# Designing a nanobody against a YARHG domain protein

The target is a YARHG domain-containing protein from Devosia.

Target sequence: MLRGFVLTLALLAGTGAAMANCYEGLGCDDSAYFSKPQLRQLSCQSLWEVRNMIYQQNGYCFQSDRARKVFSNAGCWINDQGAVKLNVYERKNVATIAEVEKSRGCN

Starting nanobody, numbered sequentially like the target: QVQLQESGGGLVQAGGSLRLSCAASERSFSFYIVGWFRQAPGREREFLAQIRRSGSSTYYAESVKDRTTISRDNAKNTVYLEMNNLNADDTGIYFCAAKLTRSGPEEERYRYWGQGTQVTVSS

Structure prediction before any mutation:
């Protein structure tokens, strides 16, 4: 009886295994750097989606009407986009996608 | 805004074959993973086949793999579904769908959908 409580507590180590978003021709958003030539082949809508999937994966609660039409907020927990923790690949990929969006005149 | 349009549906004899086309308005369509689904009257929509960018990486539902081929022509922005030895259970609306992520056949993973094309198999 008492042994079960100790084992249960030991098993509560955070194992939040969020699956990375992986894309043909780009790689996985949390472990590869996306290339500008490949990103330039995507539409403005697809670029926007790929960038925001990084935030969705990391718990962001979308605020805009546009994002809420496309992404579910089920299970989200971070309301401030600046507070979303991104690893080195995710930070670079967000920046690279945003740069391509800007250079293409995406809204 | 990837717009998809299915064509090639209609009436087909039992034992015959179908060839459906899924054409896209998006010039980068070759970058997308494309799947085919179908919905029989009164039934849930079911996955049939999926094809990756290269065209050589295909995945089929077990129930149809023996008689189904998915292929793509990236120069024409078109994906095809061929199915042989049709029977009455193959009657339904056939949809193409597209996604960017590499994932399994779950329809919730596909973001863009065509309007569908009716296939009716007569005995």
């Amino acid at each position: 009886m008492l042994r079960g409580f100790v084992l249960t507590l030991a098993l509560l180590a955070g194992t939040g295994a969020a699956m990375a978003n992986c894309y043909e021709g780009l790689g996985c958003d949390d472990s590869a750097y996306f290339s500008k030539p490949q990103l330039r082949q995507l539409s403005c809508q697809s670029l926007w989606e790929v960038r925001n999937m990084i935030y969705q994966q990391n718990g962001y609660c979308f605020q805009s009407d546009r994002a809420r039409k496309v992404f579910s907020n089920a299970g989200c927990w971070i309301n401030d986009q600046g507070a979303v923790k991104l690893n080195v690949y995710e930070r670079k990929n967000v920046a690279t996608i945003a740069e391509v969006e800007k250079s293409r005149g995406c809204n | 805004q990837v717009q998809l349009q299915e064509s090639g549906g209609g009436l087909v004899q039992a034992g015959g074959s179908l060839r459906l086309s899924c054409a896209a308005s998006e010039r980068s369509f070759s970058f997308y993973i494309v799947g085919w689904f179908r919905q029989a009257p009164g039934r849930e929509r079911e996955f049939l086949a999926q094809i990756r960018r290269s065209g050589s990486s295909t995945y089929y539902a077990e129930s149809v793999k023996d008689r189904t081929t998915i292929s793509r022509d990236n120069a024409k922005n078109t994906v095809y579904l061929e199915m042989n030895n049709l029977n009455a259970d193959d009657t339904g609306i056939y949809f193409c769908a597209a996604k960017l992520t590499r994932s399994g056949p779950e329809e919730e993973r596909y973001r863009y959908w065509g309007q569908g094309t009716q296939v009716t198999v007569s005995s």

All structures and binding effects here are computed predictions, not measurements.

## T101S+R102S

With T101S+R102S, computed binding is essentially unchanged, and the starting nanobody remains the best design so far. Both substitutions put small, polar serines in its third binding loop, CDR3. Neither version settles into a reliable position on the target, so there are no contacts to compare.

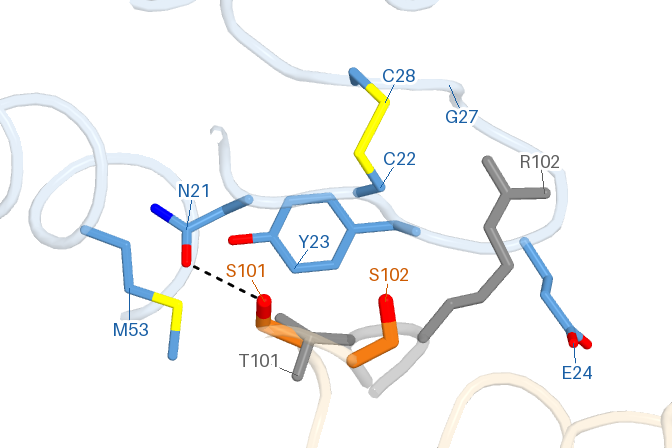
T101S+R102S near target C22, Y23 and E24, with old side chains in gray, new ones in orange and target residues in blue. Only one of the repeated predictions is pictured each time, with dashes for its possible hydrogen bonds; the text counts only contacts that most of the models share.

## F31G+L100S

Computed binding goes down with F31G+L100S. The nanobody gives up an aromatic ring in CDR1 and a leucine in CDR3. Losing hydrophobic surface may hurt, but the placement is too uncertain to tell.

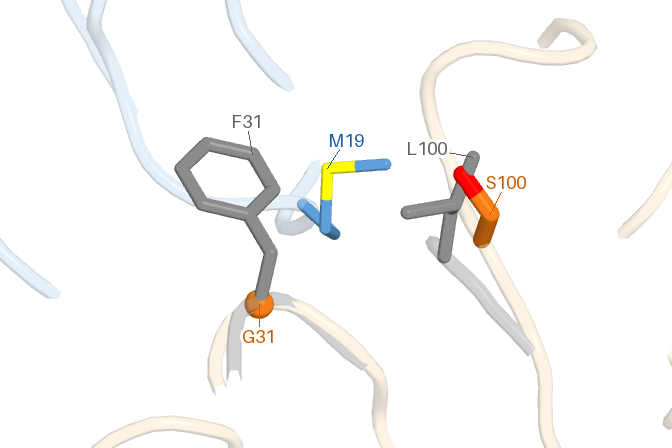
F31G+L100S near target M19, with the old binder laid onto the new pose.

## R53H+L100F

R53H+L100F lowers computed binding. CDR2 trades a positive arginine for a mostly neutral histidine, while CDR3 gains a bulky ring. No dependable contacts emerge to explain the drop.

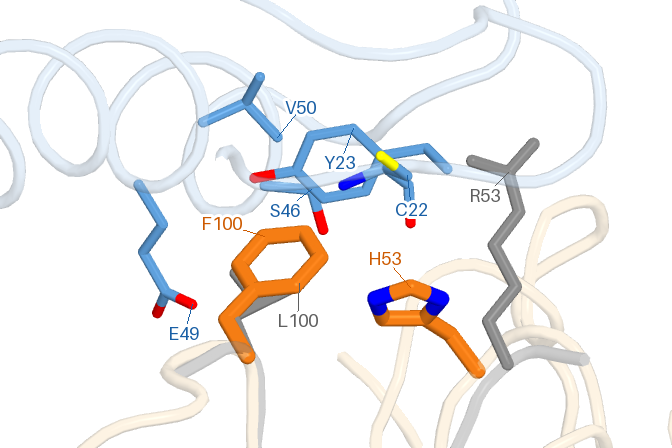
R53H+L100F near target Y23, S46 and E49, with the old binder laid onto the new pose.

## Y112G

Y112G alone sends computed binding down. Glycine removes a CDR3 side chain and frees the backbone, so the tyrosine may offer useful surface or support the loop. The uncertain pose cannot distinguish these possibilities.

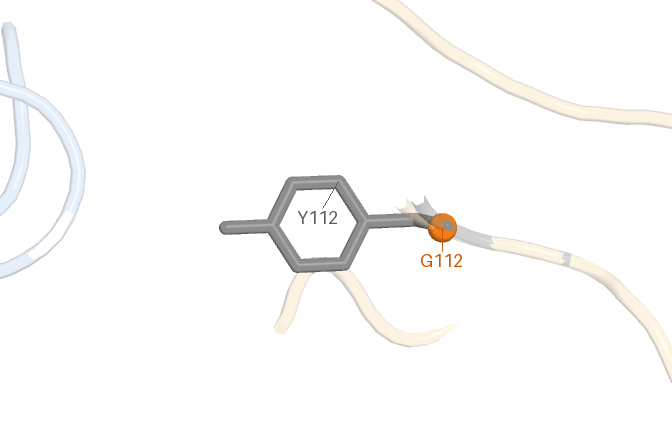
Y112G, with the old binder laid onto the new pose and no target residue close enough to draw.

## F31M+R111I

For F31M+R111I, computed binding falls. A flexible methionine replaces the CDR1 ring, and CDR3 loses a positive charge. The complex is still poorly defined, and neither substitution can be singled out.

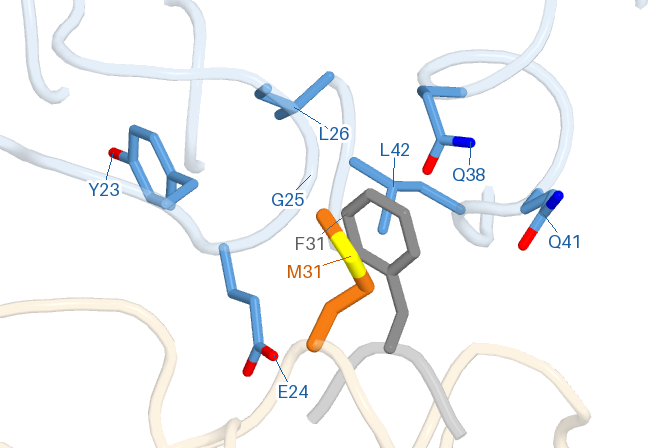
F31M near target L26, Q41 and L42.

## S28N+I33P+R53P

S28N+I33P+R53P takes computed binding down. Alongside the asparagine in CDR1, prolines restrict the backbone of both CDR1 and CDR2. Without a trustworthy pose, the cause stays open.

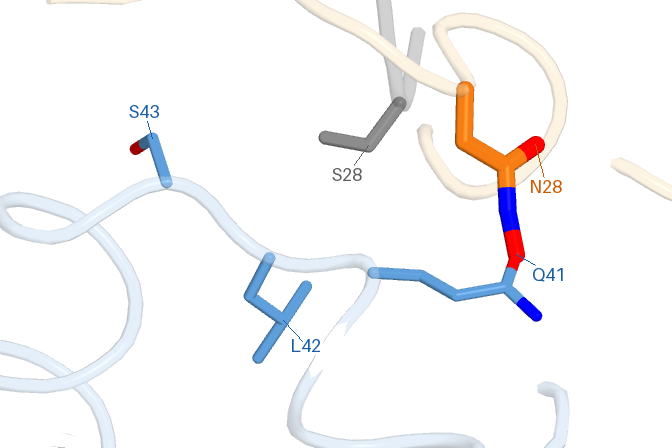
S28N near target Q41, L42 and S43.

## F31R+L100I+T101G

Computed binding drops with F31R+L100I+T101G, so the starting sequence stays in place. CDR1 gains a charge, while CDR3 gets a differently branched hydrophobe and a flexible glycine. Again, no reliable interface accounts for the result.

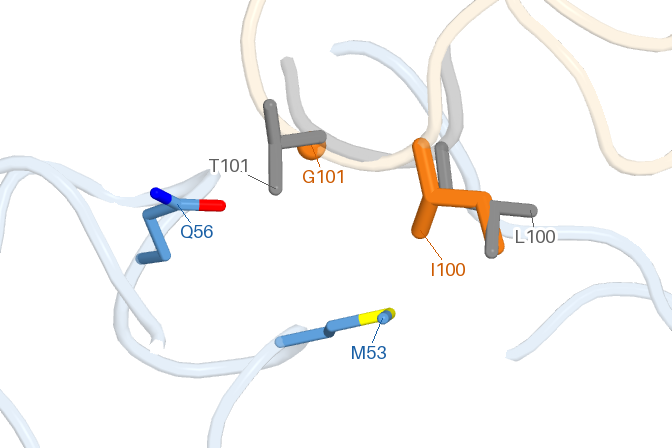
L100I+T101G near target M53 and Q56, with the old binder laid onto the new pose.

## R102I

With R102I, computed binding goes up sharply, making this the best design so far. The nanobody now adopts a well-defined pose. Its I102, in CDR3, rests against target loop residues C22, Y23 and E24, and forms a backbone-to-backbone hydrogen bond with C22.

That bond needs no particular side chain, but a compact, branched hydrophobe may seat the loop well enough to make it. Serine, tried here alongside T101S, offers little nonpolar surface and brings no such gain.

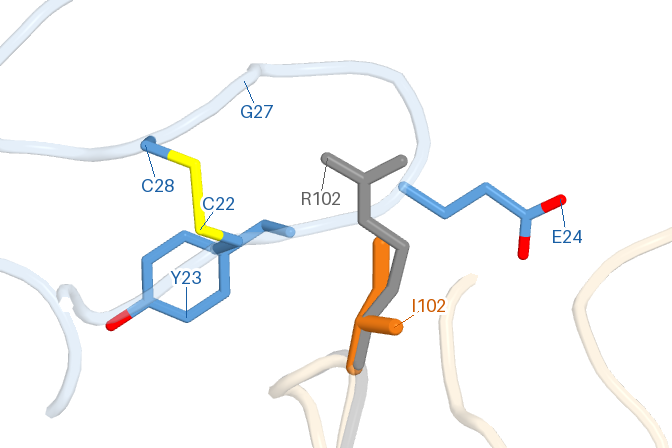
R102I beside target C22, Y23 and E24.

## E26Q+F31K+I102T

E26Q+F31K+I102T brings computed binding far below that of the R102I design. Before the change, nanobody E26 in CDR1 hydrogen-bonds to target S43, F31 lies against target L26 and L42, and I102 holds the C22 loop. Afterward, the pose is unreliable. Making two hydrophobic contact residues polar is a plausible cause, though their effects cannot be separated.

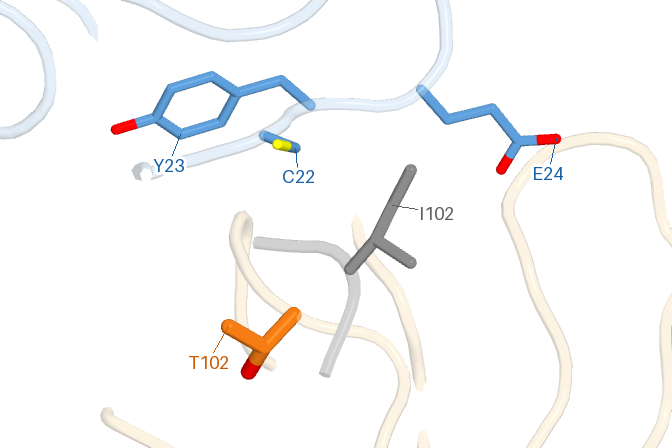
I102T near target C22, Y23 and E24, with the variant laid onto the earlier pose.

## Y32E

Computed binding goes down steeply with Y32E. The CDR1 tyrosine hydrogen-bonds to target S46, on a helix, whereas the glutamate version has no dependable placement. Losing the ring, that bond or both may matter, and a negative charge may suit poorly a site that includes target E49.

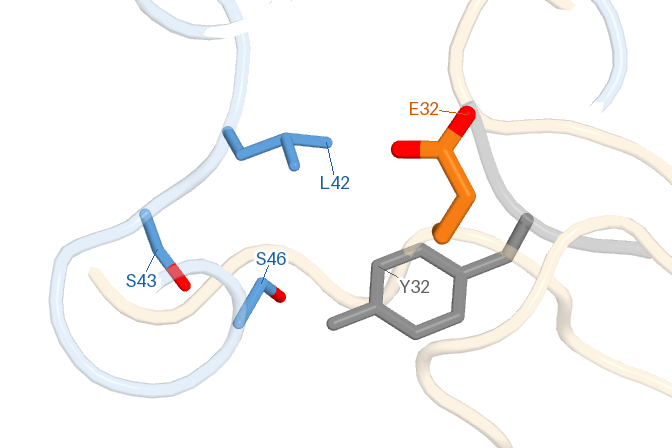
Y32E near target L42, S43 and S46.

## T101Y+I102W+R111F

Three aromatic substitutions in CDR3, T101Y+I102W+R111F, cut computed binding heavily. Nanobody T101 originally sits against target N21 and Y23, next to I102. R111 forms a salt bridge with target E49 and meets target V70 through both packing and a hydrogen bond to its backbone.

The variant loses the defined pose. Large rings may crowd the target loop, and phenylalanine cannot replace arginine's charge pairing.

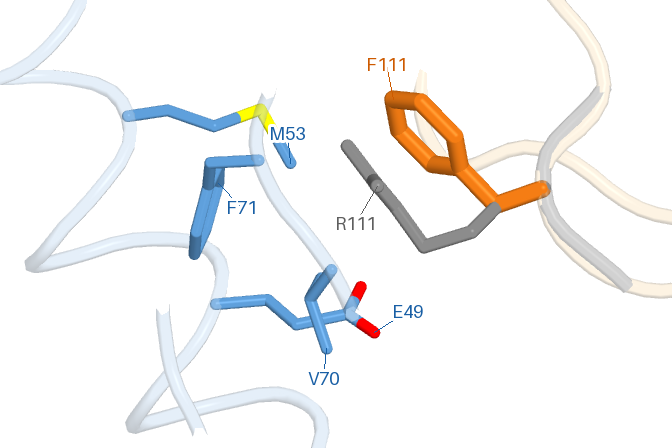
R111F near target E49, V70 and F71, with the variant laid onto the earlier pose.

## Y32F+R53P+S57T

Y32F+R53P+S57T raises computed binding, and all three join R102I in the best design so far. Nanobody F32 only grazes target S46, so the tyrosine's hydrogen bond is dispensable here. In hindsight, Y32E more likely suffers from the missing ring or added charge.

In CDR2, P53 keeps arginine's packing against target E24 but gives up its hydrogen bonds to target E24 and Q38. Neighboring S54 now bonds to E24 through both backbone and side chain, perhaps because proline shapes the loop favorably. Position 57 makes no lasting contact either way. Nanobody F31 also trades target L26 for Q41, and Y112 loses its packing on target E49. No single substitution can claim the gain.

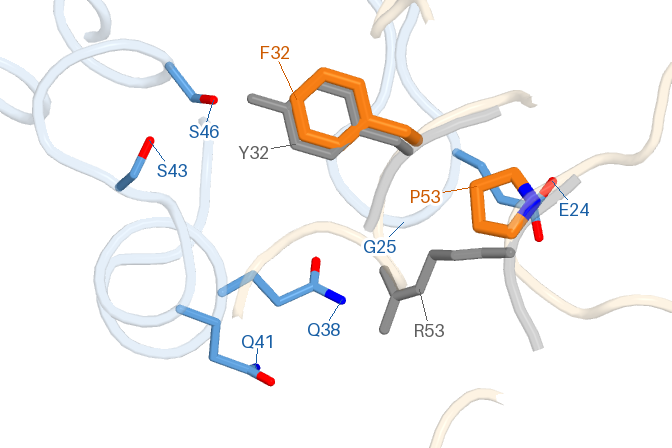
Y32F+R53P near target E24, Q38 and S46.

## F31L+L100S

With F31L+L100S, computed binding plunges and the pose becomes uncertain. In the best design so far, F31 packs against target Q41 and L42, and L100 against target Y23 and S46. Leucine lacks the ring's broad face, and serine is probably too small and polar to span the target's loop and helix. Either loss could be responsible.

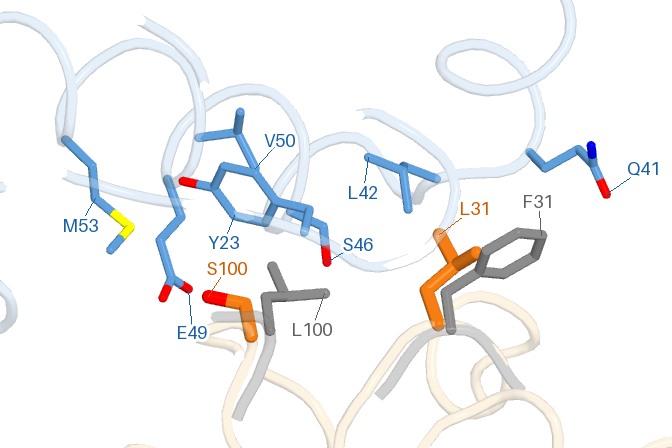
F31L+L100S near target Y23, Q41, L42 and S46, with the variant laid onto the earlier pose.

## I33T+R52S

Computed binding goes up with I33T+R52S, and both are carried into the new best design so far. Position 33 in CDR1 has no persistent target contact before or after. In CDR2, R52's packing and salt bridge with target E24 give way to a hydrogen bond from S52.

The pose shifts: nanobody S56 also bonds to E24, while nanobody E26 loses its bond to target S43. Several short hydroxyl side chains may surround this carboxylate better than one long arginine, although I33T could contribute indirectly.

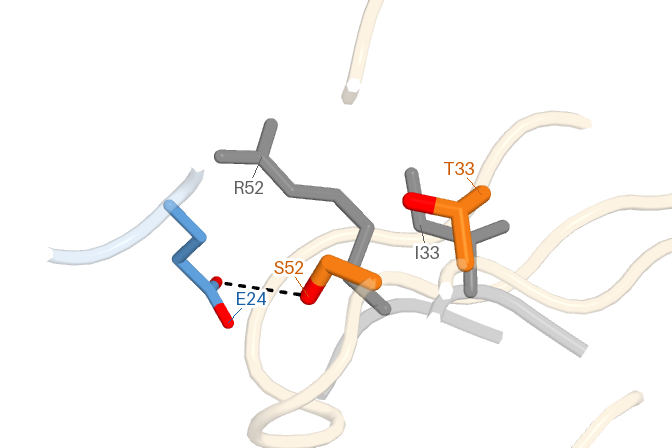
I33T+R52S, with target E24.

## L100S+T101Y+I102M

L100S+T101Y+I102M drives computed binding sharply down. It replaces a continuous CDR3 contact strip: L100 on target Y23, S46 and E49, T101 on target N21 and Y23, and I102 on target C22 and E24. No convincing pose remains. Methionine keeps position 102 hydrophobic, but its two altered neighbors prevent a fair comparison with isoleucine.

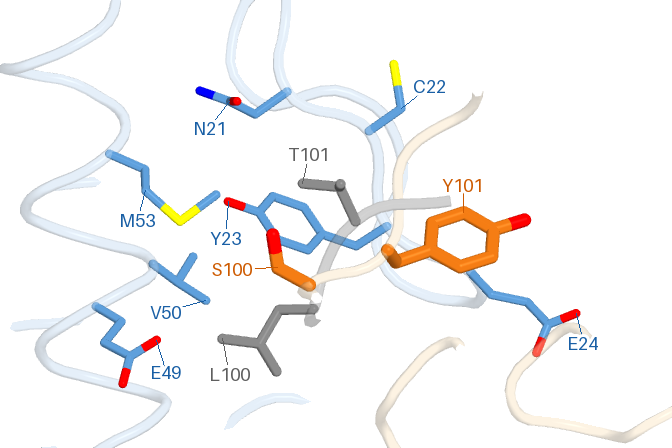
L100S+T101Y near target N21, Y23 and E49, with the variant laid onto the earlier pose.

## S28P+P53G+E106Q

After S28P+P53G+E106Q, computed binding is much lower, although the pose stays defined. Nanobody position 28 goes from no stable contact to brushing target Q41, and position 106 in CDR3 makes no steady contact in either form.

G53 swaps proline's packing on target E24 for a backbone hydrogen bond, while nanobody S56 loses its bond to E24. A looser CDR2 may be responsible, but these modest contact changes do not fully explain so large a drop.

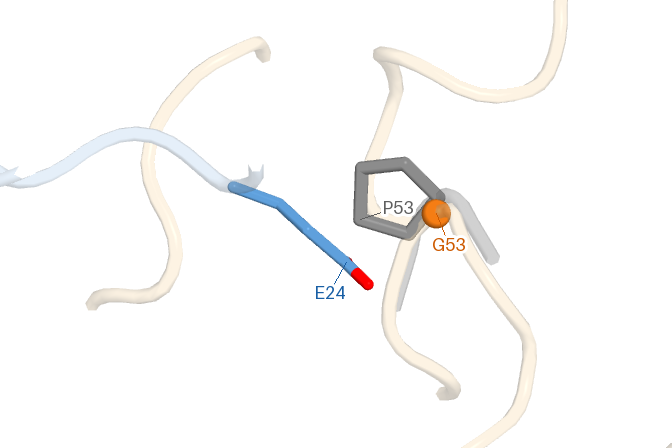
P53G beside target E24.

## L100Y+T101Y+R111L

Computed binding falls a long way with L100Y+T101Y+R111L, and the pose is no longer reliable. Tyrosines replace the smaller CDR3 residues that fit around target Y23, possibly overfilling that space. Leucine might mimic R111's packing on target V70, but cannot form its salt bridge with target E49.

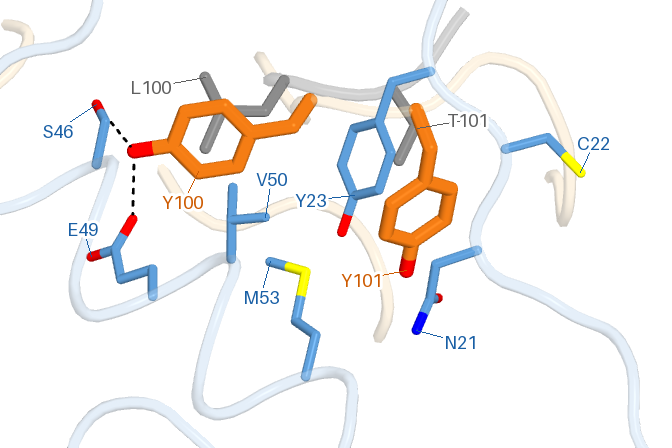
L100Y+T101Y near target N21, Y23, S46 and E49.

## The best design and what the target favors

The best design overall carries Y32F+I33T+R52S+R53P+S57T+R102I. Its computed binding is far above the starting nanobody's, with a confidently modelled interface.

Final sequence: QVQLQESGGGLVQAGGSLRLSCAASERSFSFFTVGWFRQAPGREREFLAQISPSGSTTYYAESVKDRTTISRDNAKNTVYLEMNNLNADDTGIYFCAAKLTISGPEEERYRYWGQGTQVTVSS

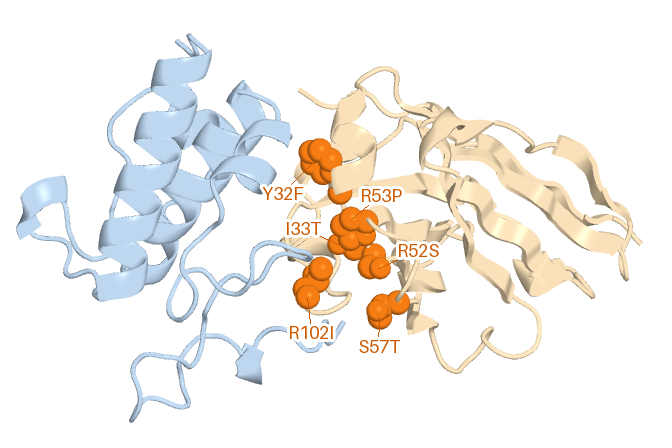
The whole final complex, with the target in pale blue, the nanobody in pale orange and changed side chains as orange spheres.

The predictions favor a closely fitted CDR3 against the target's N21–E24 loop. Isoleucine at nanobody position 102 has the clearest support, as the only gain traced to a single substitution. Beside it, modestly sized T101 and hydrophobic L100 pack around target Y23.

Target E24 appears to suit short hydrogen-bond donors, supplied by nanobody S52, S54 and S56, with P53 packing alongside. Target E49 pairs with positively charged R111, which also rests on target V70, and it contacts nanobody Y112 through packing and a hydrogen bond. In CDR1, the predictions favor aromatic F31 against target Q41 and L42, and a ring at position 32, with or without a hydroxyl.

They argue against glutamate at nanobody position 32 and, in the starting sequence, glycine at 112. Bulky rings at 100–102, serine at 100, glycine at 53 and replacements for F31 or R111 also accompany lower computed binding, though only in combinations, so each is a caution rather than a rule.